User: What is the target, and how does the starting minibinder sit on it?

Target sequence: MNEFEVLGIVTGVSKKSGRAYTMLHLTRDFTESNSQIRQGKECLTQFIDGPVPSGVYAGSTVQFEYTIGDNGYPKVCGVQAI

Starting design: SVLSEEDILEADLDEEFYEEHGPDVLALLKKKARRARGKRRRRLRRKVRQYKIWMKSLRLIKGQDDEVFEQVLAFVSKMVREVFSQ

Structure prediction before any mutation:
Amino acid sequence: MNEFEVLGIVTGVSKKSGRAYTMLHLTRDFTESNSQIRQGKECLTQFIDGPVPSGVYAGSTVQFEYTIGDNGYPKVCGVQAI
Amino acid sequence: SVLSEEDILEADLDEEFYEEHGPDVLALLKKKARRARGKRRRRLRRKVRQYKIWMKSLRLIKGQDDEVFEQVLAFVSKMVREVFSQ
Repeated sequence: MNEFEVLGIVTGVSKKSGRAYTMLHLTRDFTESNSQIRQGKECLTQFIDGPVPSGVYAGSTVQFEYTIGDNGYPKVCGVQAI
Repeated sequence: SVLSEEDILEADLDEEFYEEHGPDVLALLKKKARRARGKRRRRLRRKVRQYKIWMKSLRLIKGQDDEVFEQVLAFVSKMVREVFSQ
């Protein structure tokens, strides 16, 4: 499994739903093998329902577990701090 | 060469295809939406947004969960084939 390094954490309350959310700013080595030239690390964001997961902080390493709904949209169902 | 709708219908819509042609497919979806009218335009605009979400999701899921990755890829490819076969 690939690991992500957490660079940043943003938390808030959704104005639409009134529910807490967490957004993780992540990096990892590039994994694509296409013809493009890449330097540095890939930067991604992952949205998670709820508060900051246990053991997660800026600088920590994480992995994600996913589930998929009937509409084909994946959702994070677990976060593992390493 | 420039990717056409016919090329999409004849291609294997696998991971390598989207790594190479993902932005081209998006451009073709956007073009199709802009040329459509009424209810069809609104439906195609939703598919454009859906495609963007799926492409981002595939990047995040890659190497994390191969089963979910393949399921998302199947959903994207089904939608792409449906749009360009019409």

Reply: The target is a DUF3127 domain-containing protein from Clostridium, possibly just one domain of it. The 86-residue binder lays helices 3 and 4 and their connecting loop against target strands bearing Phe4, Leu44, Tyr66, Ile68, Tyr73 and Pro74. Helix 2 reaches a target loop around Asn34. All structures and outcomes here come from computation, not from binding measurements. Each variant is compared with the template, meaning the best design so far, and mutations always refer to the binder.

User: What does E19F+L60Y do? Glu19 meets target Glu32 and Asn34, and Leu60 in helix 3 rests on target Leu44 and Gln46.

Reply: It scores far below the template, with no reliable binding pose. Tyrosine may be too bulky against the strands, though the phenylalanine could also be responsible.

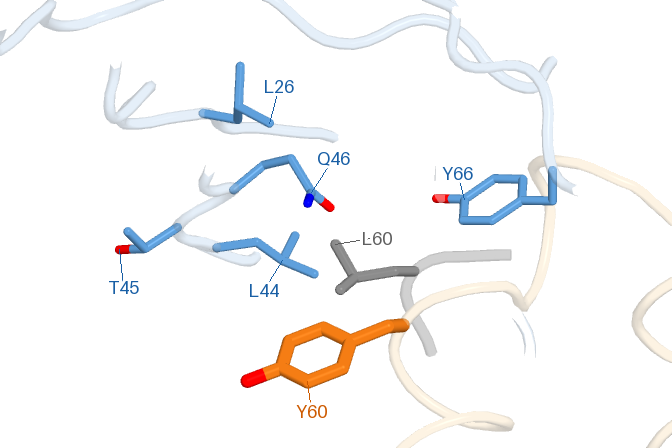
L60Y beside target Leu44, Gln46 and Tyr66, with the old side chain gray, the new one orange and target residues blue. The close-ups each come from a single predicted structure, whose polar contacts are dashed; a bond that most other predictions lack is treated as absent in the text.

User: And K62W+D65M, in the connecting loop? Lys62 hydrogen-bonds to target Arg28 and Thr31, while Asp65 grazes target Tyr66.

Reply: This is expected to reduce affinity sharply, and the binder's placement becomes uncertain. Two large hydrophobic side chains may suit this loop's partly polar surroundings poorly.

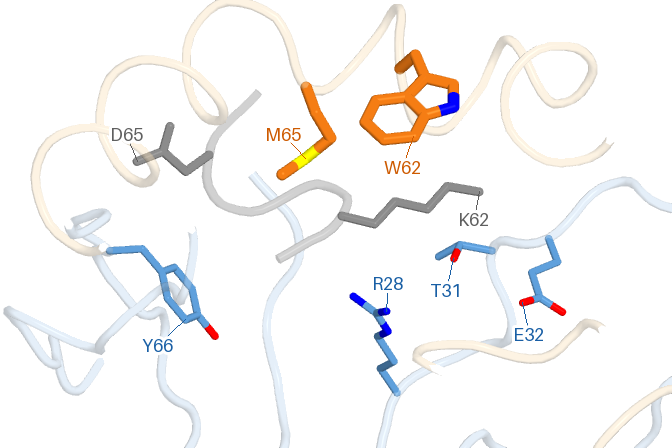
K62W+D65M laid onto the template's pose, near target Arg28, Thr31, Glu32 and Tyr66.

User: What about E19A+D65E? That shortens the side chain lying on target Glu32 and lengthens the one near target Tyr66.

Reply: It falls far below the template and has no dependable pose. The contacts do not explain so large a drop from such modest changes.

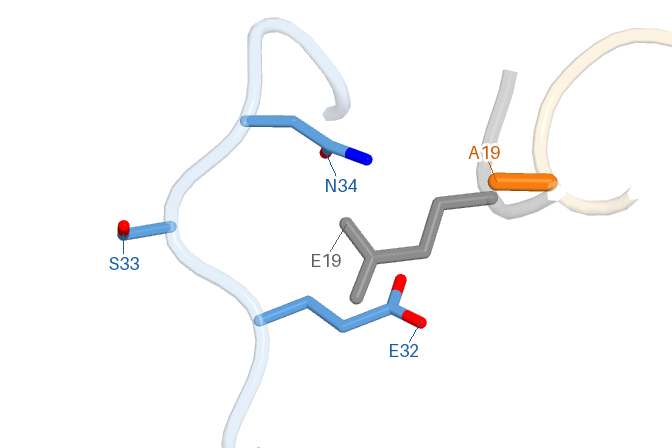
E19A beside target Glu32, Ser33 and Asn34.

User: How does K62F+G63P fare? Lys62 bonds to target Arg28 and Thr31, and Gly63 brushes target Met1 and Asn2.

Reply: A large reduction in affinity is expected. Phe62 makes backbone hydrogen bonds to target Asn2 and Arg28 but lacks lysine's bond to target Thr31, and Pro63 makes little contact. Binder Glu19 gains a salt bridge with target Arg38, yet several contacts disappear, including binder Ile61 on target Pro74. Proline may distort the loop, or the lysine may be missed.

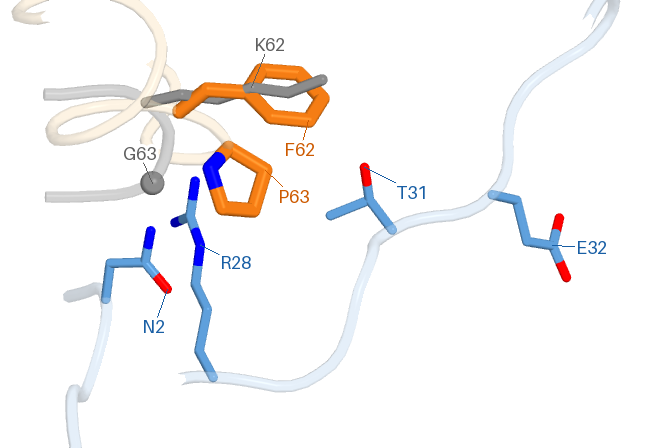
K62F+G63P near target Asn2, Arg28, Thr31 and Glu32.

User: What happens with L60M+F75L? Leu60 lies on target Leu44 and Gln46, and Phe75 in helix 4 covers target Ile68, Asn71 and Gly72.

Reply: The pair is expected to enhance affinity and becomes the template. Met60 keeps leucine's contacts and also reaches target Phe4. Leu75 makes only light contact, while binder Val68 and Val72 now meet target Ile68, and binder Lys56 loses its hydrogen bond to target Thr45. Flexible methionine may fill the hydrophobic patch better, and the smaller leucine may let helix 4 settle, but their contributions cannot be separated.

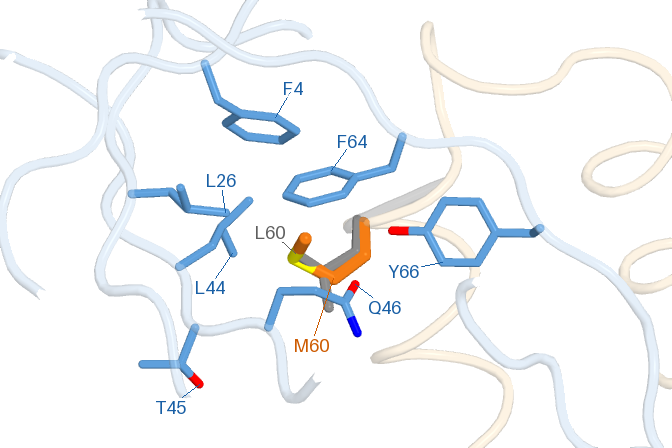
L60M among target Phe4, Leu44, Gln46 and Phe64.

User: And Q50Y+D65E+Q71N? Gln50 rests on target Tyr73, Asp65 now bonds to the backbone of target Tyr66, and Gln71 touches target Ile68.

Reply: The variant scores far below the template, without a trustworthy pose. Glu65 again appears in a large drop and may misplace the carboxylate, but the other mutations could matter as much.

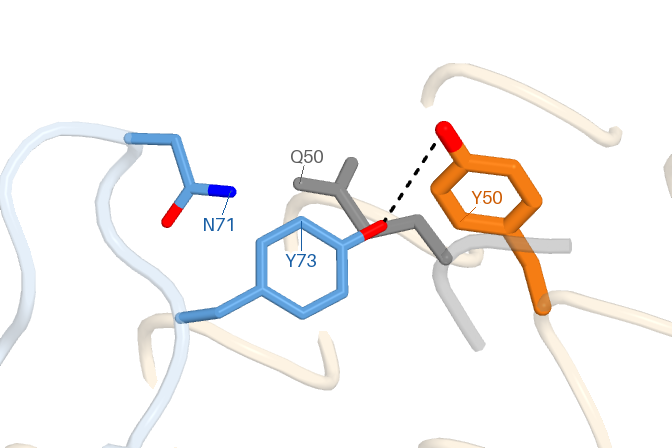
Q50Y beside target Asn71 and Tyr73.

User: What of E19S+R59K+K62R? Glu19 lies against target Glu32, Arg59 forms a salt bridge with target Glu42, and Lys62 bonds to target Arg28 and Thr31.

Reply: It scores above the template, and all three mutations carry forward. Ser19 adds a side-chain hydrogen bond to target Asn34. Lys59 gives up the salt bridge but still meets target Arg28 and Leu44. Arg62 trades the Thr31 hydrogen bond for a salt bridge with target Glu32. Removing an acid near that glutamate while supplying a positive partner plausibly helps, though no mutation is isolated.

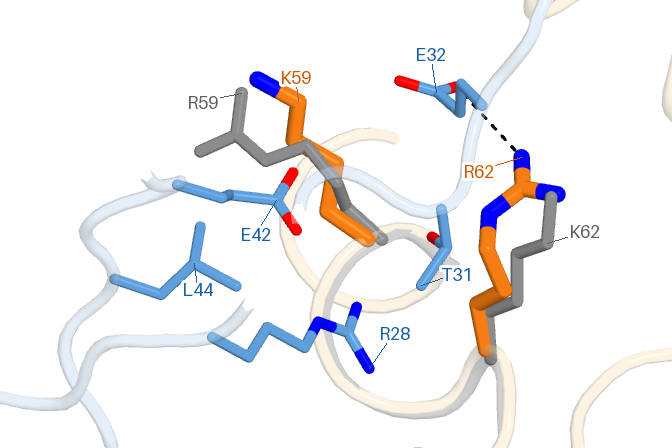
K62R+R59K near target Arg28, Thr31, Glu32, Glu42 and Leu44.

User: How about Q64G+D65N? Gln64 bonds to the backbone of target Asn2 and Phe64 and nestles against target Phe4 and Tyr66. Asp65 bonds to the Tyr66 backbone.

Reply: This is expected to reduce affinity. Both new residues only skim the target, and binder Arg62 loses its salt bridge, although binder Lys59 gains one with target Glu42. The loop has probably lost its anchoring to the target backbone.

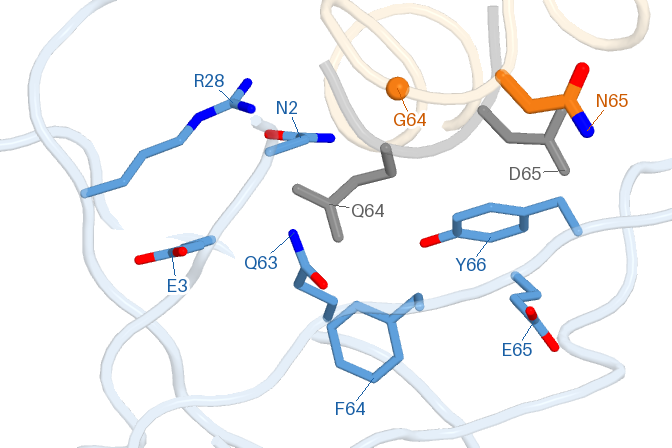
Q64G+D65N near target Asn2, Phe64 and Tyr66.

User: And S57N+M60L+V68L? Ser57 sits on target Pro74, Met60 on the patch around target Phe4, and Val68 on target Tyr66 and Ile68.

Reply: It lands far below the template, with no clear pose. Leu60 was compatible with a pose in the starting design, so crowding from the larger residues at 57 and 68 is a plausible cause.

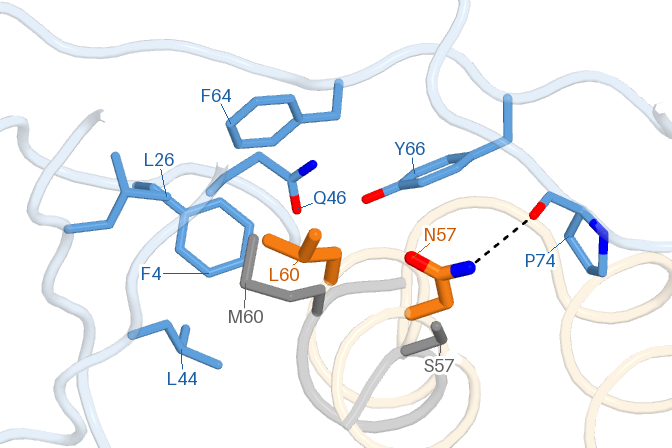
M60L+S57N near target Phe4, Leu44, Gln46 and Pro74.

User: What does I61Y+D65K+V68T give? Ile61 touches target Tyr66 and Pro74, Asp65 bonds to the Tyr66 backbone, and Val68 touches target Tyr66 and Ile68.

Reply: Affinity is expected to be greatly reduced. Tyr61 and Thr68 gain hydrogen bonds to target Gln46 and Tyr66, respectively, but Lys65 has no lasting contact. Binder Arg62 loses its bond to target Arg28, and binder Gln64 lets go of target Asn2 and Phe4. The new bonds apparently cannot make up for a loosened loop.

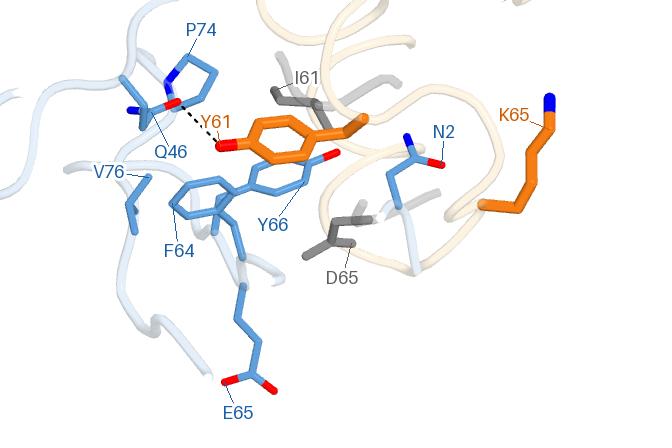
I61Y+D65K near target Gln46, Phe64, Tyr66 and Pro74.

User: What about E20Y+Q50L+R62N? Glu20 hydrogen-bonds to target Ser35, Gln50 lies on target Tyr73, and Arg62 pairs with target Glu32.

Reply: It scores far below the template and cannot be placed reliably. Asparagine cannot form the salt bridge, and tyrosine is unlikely to reproduce glutamate's bonds, so lost polar contacts may be responsible.

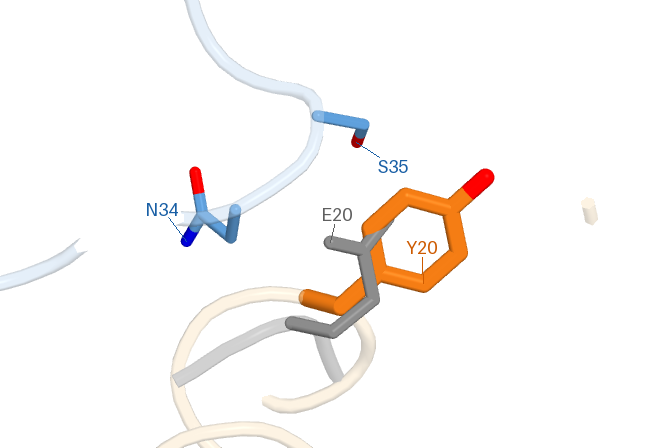
E20Y laid onto the template's pose, beside target Asn34 and Ser35.

User: And W54V+K56N+D65V? Trp54 bonds to the backbone of target Gly72 and leans on target Tyr73. Lys56 grazes target Thr45, and Asp65 bonds to target Tyr66.

Reply: A steep reduction in affinity is expected, with no convincing pose. Valine offers neither tryptophan's broad ring nor a side-chain hydrogen bond, so it may weaken the interface at both 54 and 65.

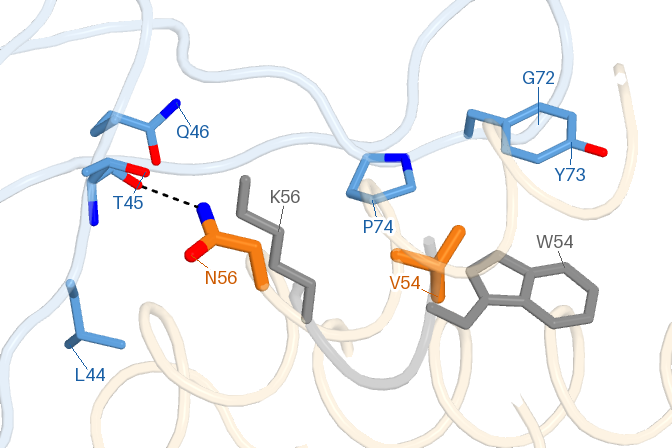
W54V+K56N near target Thr45, Gly72 and Tyr73.

User: How does M60S+I61V do? Met60 contacts target Phe4, Leu44, Gln46 and Phe64, and Ile61 contacts target Tyr66 and Pro74.

Reply: The pair scores far below the template, and the pose is unresolved. Both side chains shrink, probably leaving the hydrophobic center underfilled.

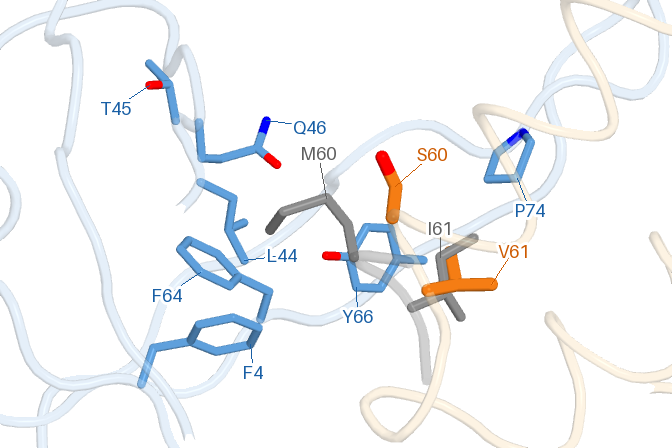
M60S+I61V near target Phe4, Leu44, Phe64, Tyr66 and Pro74.

User: What happens with A11V+K59R+Q71R? Ala11 has no regular target contact, Lys59 meets target Arg28 and Leu44, and Gln71 touches target Ile68.

Reply: It scores about level with the template, which stays. Val11 remains off the interface, Arg71 still touches target Ile68, and Arg59 swaps packing on target Leu44 for a salt bridge with target Glu42. Either basic residue therefore seems acceptable at 59.

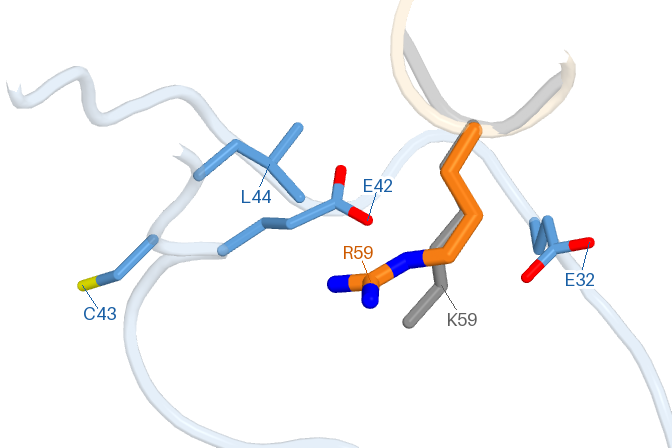
K59R near target Glu32, Glu42 and Leu44.

User: And Q50F+D65H+V68K? Gln50 rests on target Tyr73, Asp65 bonds to target Tyr66, and Val68 sits against target Tyr66 and Ile68.

Reply: This is expected to reduce affinity heavily, and no firm pose emerges. Lysine would put a charge on a hydrophobic surface, although the changes at 50 and 65 may contribute.

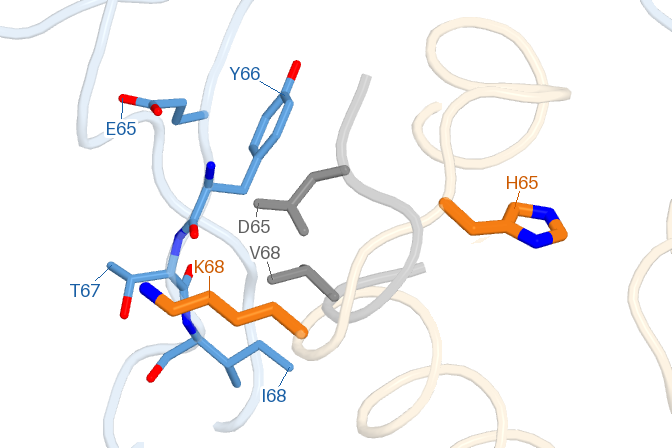
V68K+D65H laid onto the template's pose, near target Glu65, Tyr66 and Ile68.

User: What does E20A+M60I+L75M do? Glu20 bonds to target Ser35, Met60 covers the patch around target Phe4, and Leu75 touches target Gly72.

Reply: It scores far below the template, with placement again uncertain. Alanine removes the carboxylate that bonds to Ser35, and branched isoleucine may lack methionine's reach, but neither can be singled out.

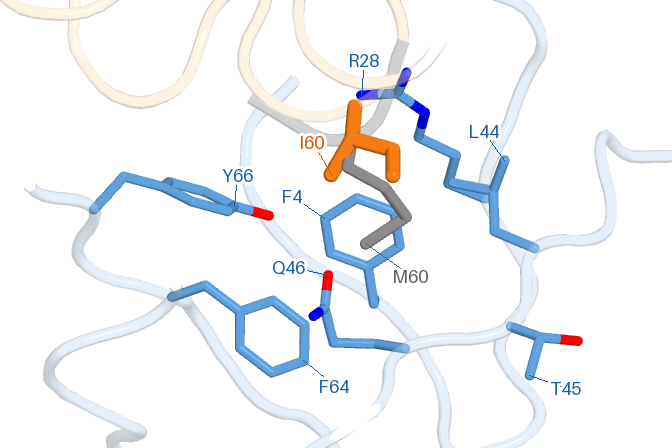
M60I among target Phe4, Leu44, Gln46 and Phe64.

User: Which design is best overall?

Reply: The one carrying E19S+R59K+L60M+K62R+F75L. It scores above the starting design, and its interface is predicted with confidence.

Final design: SVLSEEDILEADLDEEFYSEHGPDVLALLKKKARRARGKRRRRLRRKVRQYKIWMKSLKMIRGQDDEVFEQVLALVSKMVREVFSQ

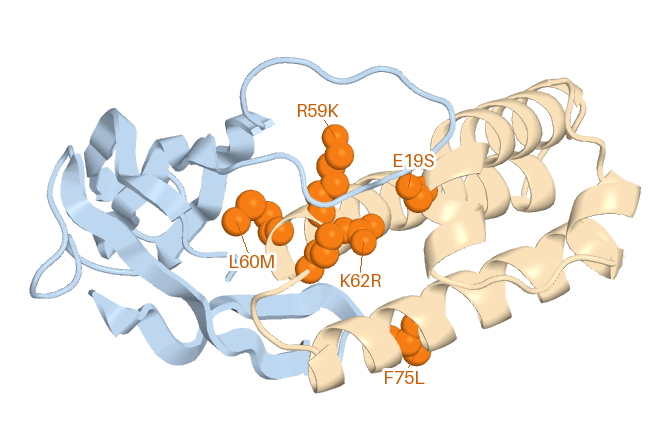
The final complex, with the target pale blue, the binder pale orange and side chains that differ from the start as orange spheres.

User: So what does this target want from a binder?

Reply: Every variant changes several residues, so single-position preferences are inferences. The predictions favor a snug hydrophobic center: flexible Met60 over target Phe4, Leu44 and Phe64, with Ile61, small Ser57, Val68 and Val72 along target Tyr66, Ile68 and Pro74. Trp54 supplies a ring and a hydrogen bond at target Tyr73 and Gly72, with Gln50 and Ile53 alongside, and leucine suffices at 75.

Around that center, they favor polar anchors: Gln64 and Asp65 bonding to the target backbone, Arg62 paired with target Glu32, and Ser19 and Glu20 bonding to target Asn34 and Ser35. Position 59 appears to accept lysine or arginine.

They argue against shrinking or overfilling the center, placing charge at 68, putting aromatics at 50 or 62, and stripping the connecting loop of its hydrogen-bonding side chains.